# Minibinder mutations against a YcgL domain-containing protein

The target is a YcgL domain-containing protein from Arenimonas.

Target sequence: MDMKRAPAAMPGADEVVLEIRSHYRLKDKPVRMLEVLRVFLPREAQATYEALRRGEVVPVRRGPRAPLEQLASSMEAQGFEVAVRPAGAR

Starting minibinder: SEAEKISAEARLLNMIFKVMRYIEEEREKGKPVSPEKKQRFKDIIKRTKEAIKNGDAEEFARGMRQLNAMI

The two are predicted to dock like this:
């Protein structure tokens, strides 16, 4: 089972989406960015990097709020710009 | 459970950021981490990711302890 992919469309009151918006090293450290992205997105790292370089927001995880807020905090500490939003909110 | 796997992934990702920070700090001190030690970091991280995939809490905890001991 691939840990980086959320199950398809399992909405619930507490389900959230973690999105990557940018990273302050995105343009000047491409190899490092790809290494980091491969850790939690082993099959989507290149596509995710390219989308971020285009200024796109990339949803990367869906699931329970508490673990995903913890993951978001860890990513923010390392320079990522991320957001956690309710699933289905738009 | 899926929530437990996401939590373990978050803990591993945080440890990986600590490893990367350690490597950068050692380079700034003029003591770059050897290629051999970098390879060991990679090997333990890979094994720890497999432990999450397999639901192997003991192997996950061992990997996390090994990484923490090296930084």
């Amino acid at each position: 089972m691939d840990m980086k992919r959320a199950p398809a469309a399992m909405p619930g009151a507490d389900e959230v989406v973690l999105e990557i918006r940018s990273h302050y090293r995105l343009k000047d450290k491409p190899v490092r960015m790809l290494e980091v992205l491969r850790v939690f997105l082993p099959r989507e790292a290149q596509a995710t990097y390219e989308a971020l370089r285009r200024g796109e927001v990339v949803p990367v995880r869906r699931g329970p709020r508490a673990p995903l807020e913890q993951l978001a905090s860890s990513m923010e500490a390392q320079g990522f710009e991320v957001a956690v939003r309710p699933a289905g909110a738009r | 459970s899926e929530a437990e796997k996401i939590s373990a992934e978050a803990r591993l990702l945080n440890m990986i950021f600590k490893v990367m920070r350690y490597i950068e700090e050692e380079r700034e001190k003029g003591k770059p981490v050897s290629p051999e030690k970098k390879q060991r970091f990679k090997d333990i991280i890979k094994r720890t990711k497999e432990a999450i995939k397999n639901g192997d809490a003991e192997e996950f905890a061992r990997g996390m302890r090994q990484l923490n001991a090296m930084i």

All structures and effects on binding come from computer prediction, not measurement.

## Asparagine 54 to alanine

Mutating the binder's asparagine 54 to alanine leaves predicted binding about the same. Neither side chain makes lasting contact with the target from this spot on helix 2, so trimming the amide removes nothing from the interface. The starting design remains the current lead.

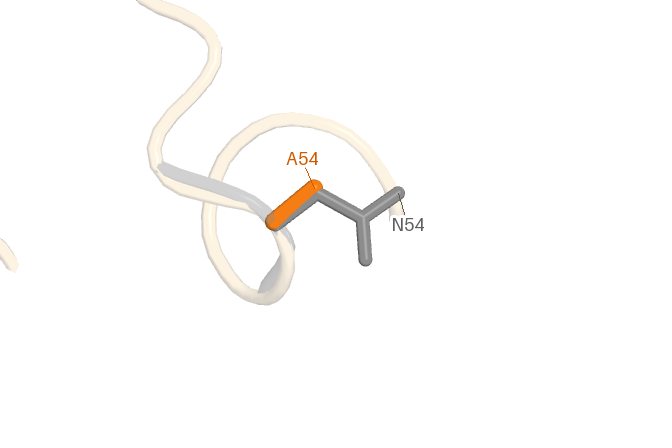
Asparagine 54 to alanine, with no target residue near enough to draw; close-ups show old side chains in gray, new ones in orange and target residues in blue. The close-ups each come from a single predicted structure, whose polar contacts are dashed; a bond that most other predictions lack is treated as absent in the text.

## Alanine 3 to leucine

Alanine 3 to leucine is predicted to bind about as well as the current lead. Near the start of helix 1, alanine only grazes the target's Pro64 and Pro67. Leucine rests against Pro67, and binder Leu13 gains contact with target Val39, but the added nonpolar contact does not earn the mutation a place.

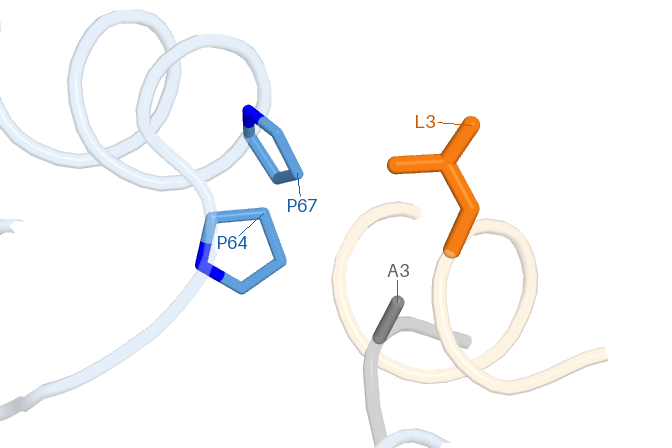
Alanine 3 to leucine, beside target Pro64 and Pro67.

## Phenylalanine 17 to isoleucine

Changing phenylalanine 17 to isoleucine has little predicted effect on the complex. The ring extends from helix 1 to the target's Val36, Met75, Gln78 and Phe80, whereas the smaller isoleucine keeps only Gln78. The contacts do not explain why this loss is tolerated. Phe17 stays.

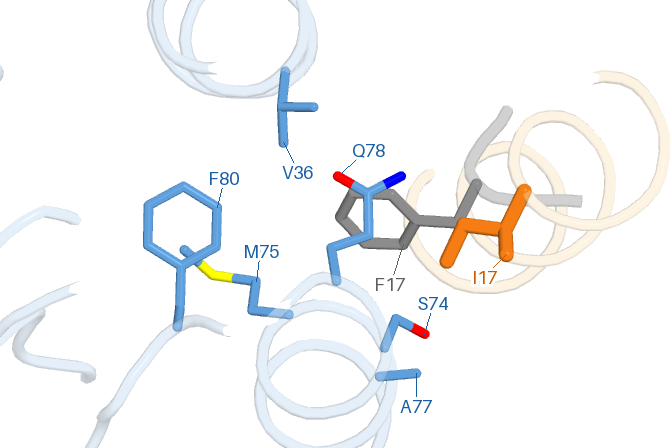
Phenylalanine 17 to isoleucine, among target Val36, Met75, Gln78 and Phe80.

## Glutamate 2 to aspartate

With glutamate 2 changed to aspartate, predicted binding holds level. The binder sits somewhat differently, but the charge is conserved and neither residue engages the target consistently. The current lead is unchanged.

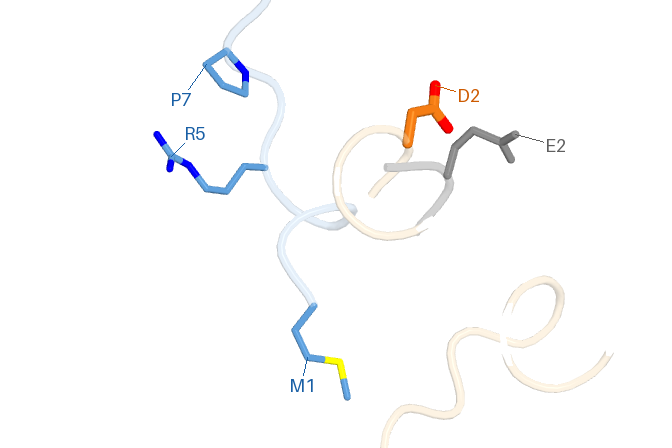
Glutamate 2 to aspartate, near target Met1, Arg5 and Pro7.

## Glutamate 9 to tryptophan

Glutamate 9 to tryptophan is predicted neither to stabilize nor to destabilize the complex appreciably. The glutamate, on helix 1, forms a salt bridge with target Arg61, while tryptophan only brushes Arg61 and Phe40. The charge pair seems dispensable in this design, though the mutation is not adopted.

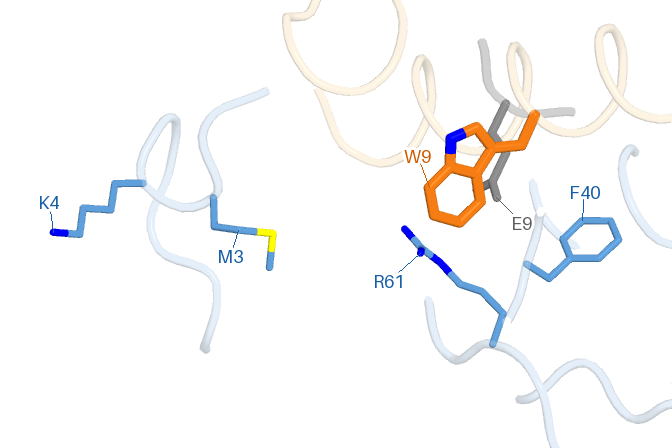
Glutamate 9 to tryptophan, near target Phe40 and Arg61.

## Glutamate 9 to phenylalanine

The candidate taking glutamate 9 to phenylalanine is predicted to bind much like the current lead. Its ring lies against target Val39, Phe40, Arg61 and Leu71, and binder Met20 picks up target Glu35. Broader packing may offset the lost salt bridge, but Glu9 is retained.

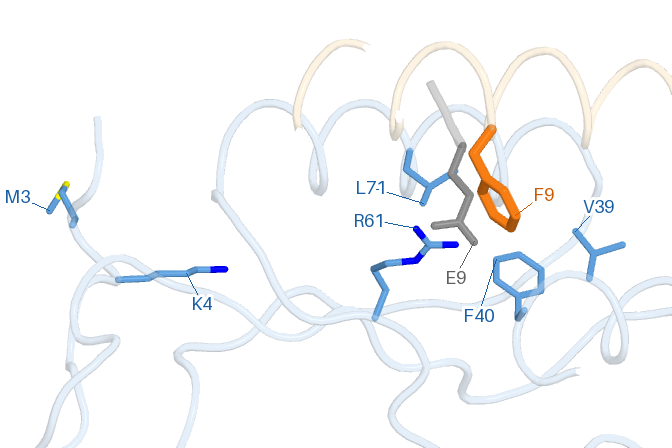
Glutamate 9 to phenylalanine, with target Val39, Phe40, Arg61 and Leu71.

## Methionine 20 to leucine

Methionine 20 to leucine makes no real difference to predicted binding. Farther along helix 1, methionine leans on the target's Arg32 and Val36, while the shorter, branched leucine just skims Arg32. These contacts appear to contribute little here, and the current lead stands.

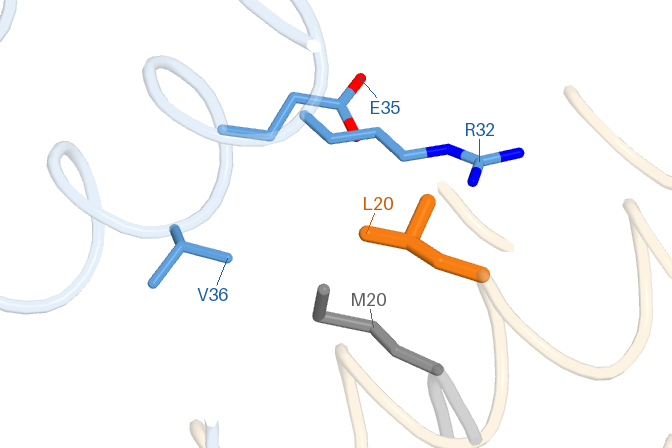
Methionine 20 to leucine, facing target Arg32, Glu35 and Val36.

## Lysine 5 to arginine

Predicted binding is essentially unchanged by mutating lysine 5 to arginine. The arginine preserves the positive charge on helix 1 but gives up the lysine's contact with target Met3, which is probably of minor value. Lys5 is kept.

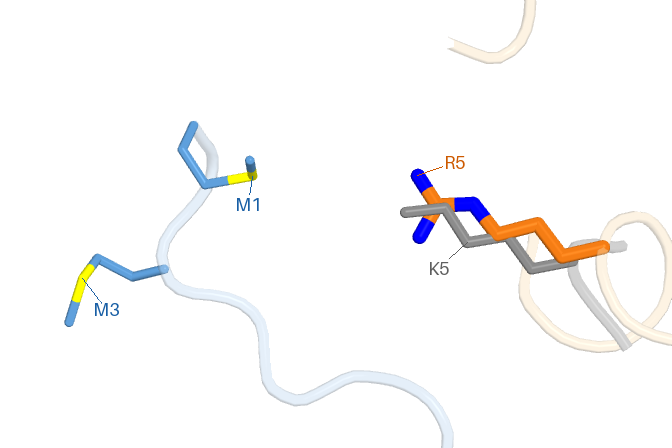
Lysine 5 to arginine, near target Met1 and Met3.

## Glutamate 9 to methionine

Glutamate 9 to methionine is predicted to leave the complex about as stable as before. The flexible, uncharged chain trades the salt bridge for packing against target Phe40 and Arg61. Like the aromatic residues, it is a workable substitute that does not displace the current lead.

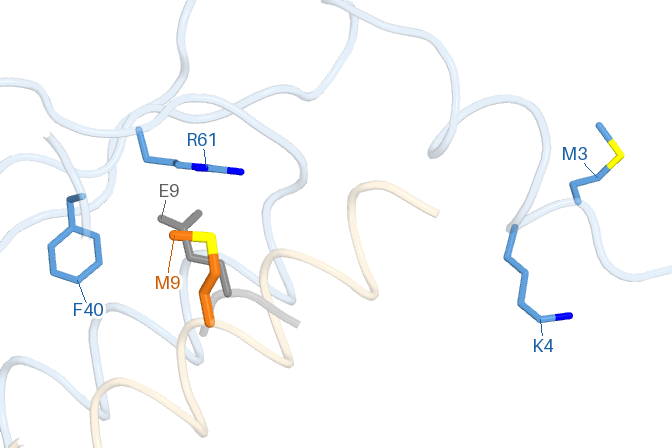
Glutamate 9 to methionine, beside target Phe40 and Arg61.

## Lysine 53 to valine

With lysine 53 mutated to valine, the binder is predicted to bind far better. Neither residue, on helix 2, has a persistent target contact. Instead the binder repositions, bringing its Glu9 and Leu12 against target Phe40 and its Leu13 against target Ser74. Removing a long, positive side chain may allow this seating, although the local contacts do not show how. This candidate becomes the current lead.

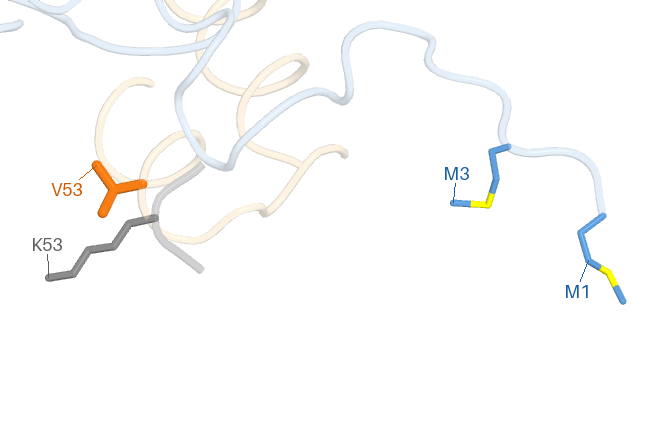
Lysine 53 to valine, near target Met1 and Met3.

## Leucine 12 to serine

Leucine 12 to serine is predicted to destabilize the complex greatly. Leucine covers target Phe40 from helix 1, and the small, polar serine loses that contact. The binder shifts, and its Ile6, Glu9 and Leu13 lose target Leu71, Phe40 and Ser74, respectively. New contacts from binder Leu13 and Phe17 around target Val39 do not compensate. Hydrophobic bulk here probably helps hold the binder in place, and Leu12 stays.

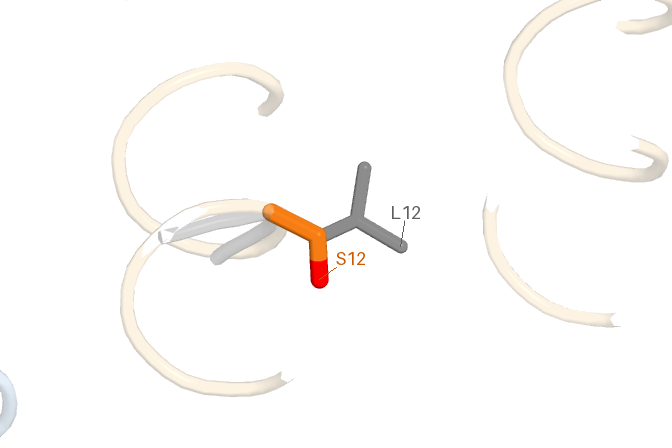
Leucine 12 to serine, with no target residue within drawing range.

## Glutamate 9 to alanine

The candidate with glutamate 9 changed to alanine is predicted to bind far worse and is set aside. Alanine gives up both the salt bridge to target Arg61 and the contact with Phe40. Binder Leu12 and Ile16 also leave Phe40, and binder Arg21 loses its hydrogen bond to target Gln78, though binder Glu24 gains a salt bridge to target Arg32. Since larger uncharged residues were tolerated, reach may matter more than charge, with the caveat that those were tested before Val53 was introduced.

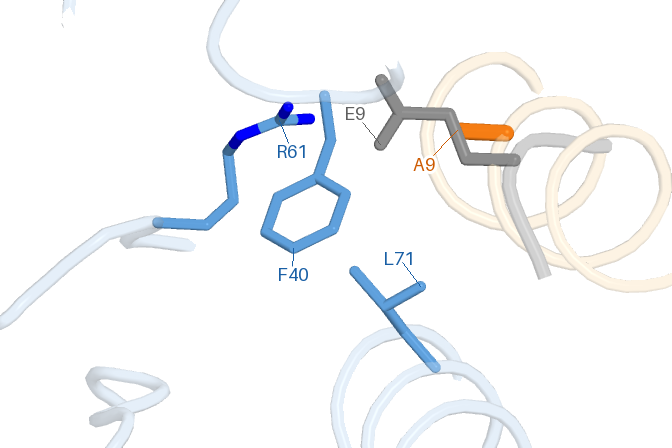
Glutamate 9 to alanine, facing target Phe40, Arg61 and Leu71.

## Lysine 42 to tyrosine

Mutating lysine 42 to tyrosine gives far worse predicted binding. On helix 2, lysine lightly touches target Glu35, and tyrosine makes similarly faint contact with Val39. The binder moves, losing the Phe40 and Ser74 contacts that came with Val53. Binder Glu24 pairs with target Arg32, but binder Arg27 brings a like charge close to it. The altered seating probably accounts for the loss, and Lys42 is retained.

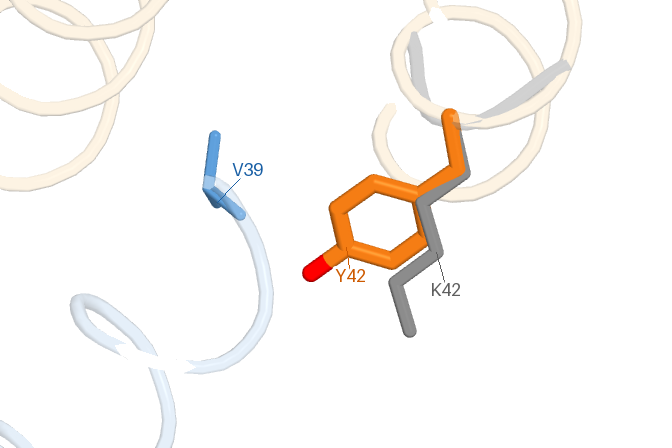
Lysine 42 to tyrosine, next to target Val39.

## Asparagine 14 to glutamine

Asparagine 14 to glutamine is predicted to destabilize the complex severely. The asparagine hydrogen-bonds from helix 1 to target Gln78, whereas glutamine, one carbon longer, merely grazes Gln70, Leu71 and Ser74. As the binder shifts, its Ala3, Ile6 and Glu9 lose target Pro67, Leu71 and Phe40, respectively. The amide's placement seems to matter, and the current lead keeps Asn14.

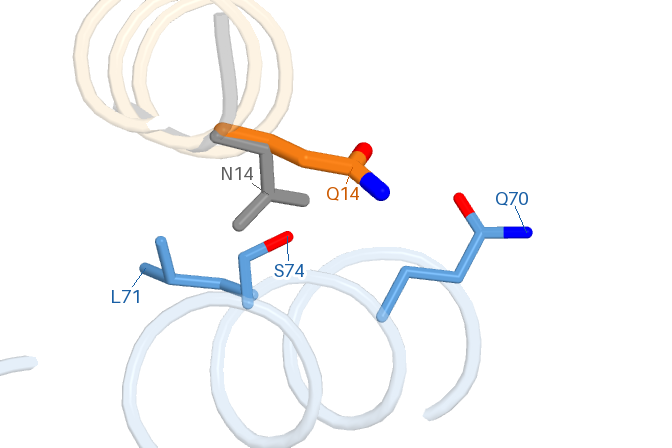
Asparagine 14 to glutamine, alongside target Gln70, Leu71 and Ser74.

## Serine 7 to tyrosine

Changing serine 7 to tyrosine is predicted to stabilize the complex. Serine hardly reaches target Gln70 from helix 1, while tyrosine lies against both Pro67 and Gln70. Aromatic rings pair well with proline, and covering this part of the target helix plausibly explains the gain. The candidate, carrying Tyr7 and Val53, becomes the current lead.

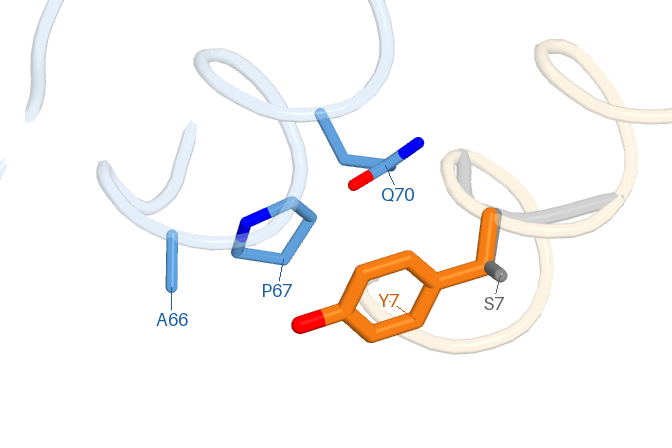
Serine 7 to tyrosine, with target Ala66, Pro67 and Gln70.

## Asparagine 14 to aspartate

With asparagine 14 changed to aspartate, the binder is predicted to bind far worse. In the current lead, asparagine hydrogen-bonds to both target Ser74 and Gln78. Aspartate, similar in size but charged and lacking the amide's donor group, keeps only Ser74. Binder Tyr7 gains target Ala66, but binder Ala3 loses target Pro67, and binder Glu9 and Leu12 lose target Phe40. Both replacements at position 14 forfeit the Gln78 bond, suggesting that it is important. Asn14 stays.

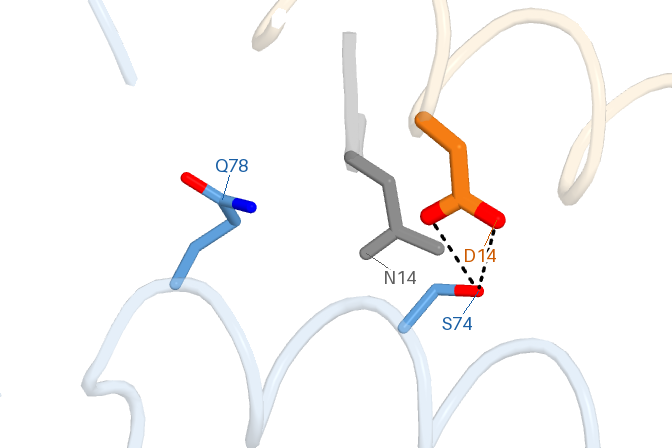
Asparagine 14 to aspartate, beside target Ser74 and Gln78.

## Valine 53 to arginine

Valine 53 to arginine is predicted to destabilize the complex markedly. Neither residue holds a direct contact, yet binder Glu9 and Leu12 leave target Phe40, and binder Ile6 leaves target Pro64, while binder Met20 gains target Glu35. Arginine and the original lysine both fare much worse than valine, suggesting that a long, positive side chain here indirectly disfavors the seating on Phe40. Val53 is kept.

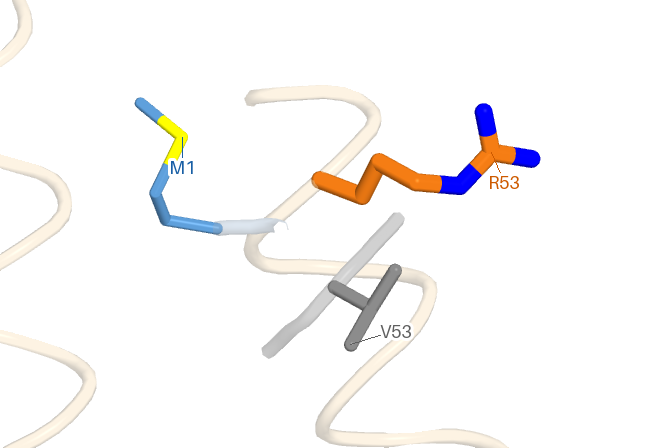
Valine 53 to arginine, near target Met1.

## Lysine 46 to phenylalanine

Predicted binding changes little on mutating lysine 46 to phenylalanine. The lysine has no regular target partner, while the ring reaches from helix 2 to target Val39. Binder Ile16, Ile45 and Lys49 already contact that valine, so more coverage may add little. The mutation is not carried forward.

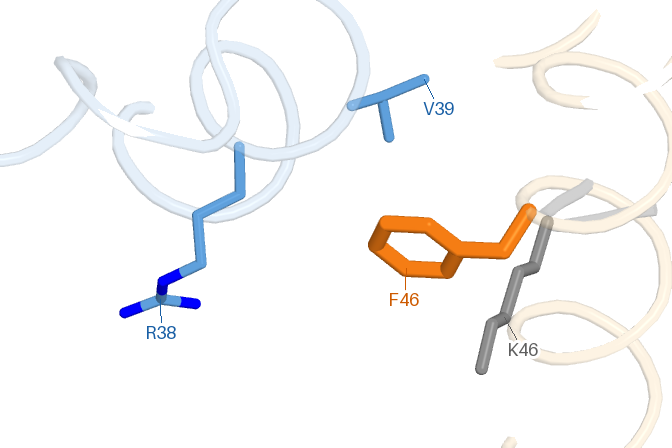
Lysine 46 to phenylalanine, near target Arg38 and Val39.

## Isoleucine 23 to valine

Isoleucine 23 to valine is predicted to bind on a par with the current lead. Neither residue engages the target from this part of helix 1, and removing one carbon preserves the branched, hydrophobic character. Ile23 remains.

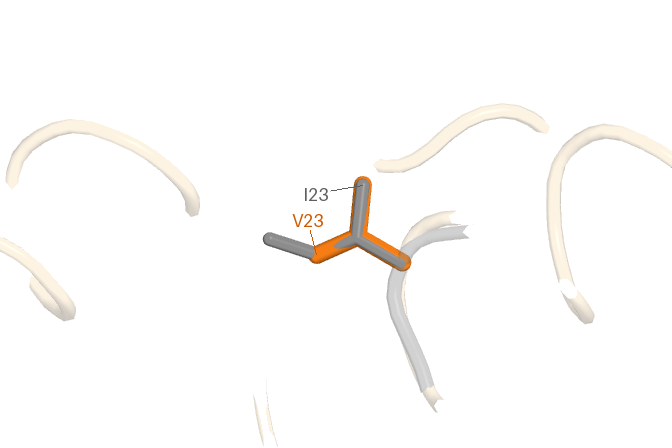
Isoleucine 23 to valine, with no target residue close enough to show.

## The final design and what the target favors

The best design combines lysine 53 to valine with serine 7 to tyrosine. It is predicted to bind far better than the starting design, with a confidently modelled interface.

Final sequence: SEAEKIYAEARLLNMIFKVMRYIEEEREKGKPVSPEKKQRFKDIIKRTKEAIVNGDAEEFARGMRQLNAMI

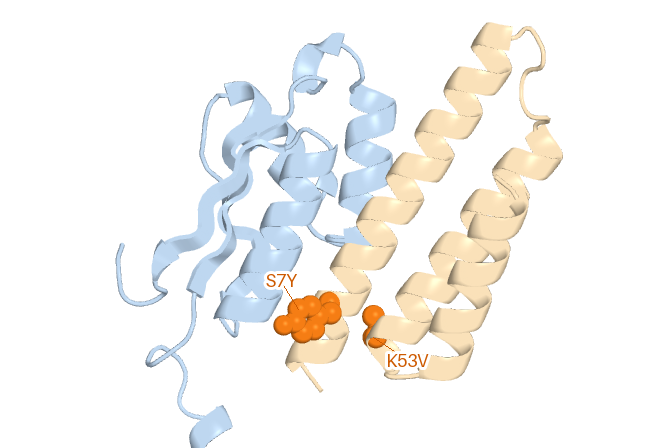
The final complex, with the target in pale blue, the binder in pale orange and the mutated side chains, Tyr7 and Val53, as orange spheres.

The predictions favor an interface carried mainly by binder helix 1, with target Phe40 covered by binder Glu9, Leu12, Leu13 and Ile16. Every candidate with a large predicted loss gives up at least one contact to Phe40. Position 12 favors hydrophobic bulk, and position 9 a side chain long enough to reach target Phe40 and Arg61. Position 14 favors asparagine, bonded to target Ser74 and Gln78, and position 7 favors tyrosine against target Pro67 and Gln70.

Around these, binder Ile6 and Ala10 cover target Leu71, while binder Ile45 and Lys49 meet target Val39, though none of the four was varied. Binder Phe17 and Met20 contact target Val36 but tolerated other hydrophobic residues in the starting design. On helix 2, the predictions favor valine at 53 and lysine at 42, despite their having little or no direct contact.

They disfavor alanine at 9, serine at 12, glutamine or aspartate at 14, tyrosine at 42, and long, positive residues at 53. Extra nonpolar contact alone, as at 3 or 46, brings no predicted benefit, so a mutation is best judged by how the whole binder sits afterward.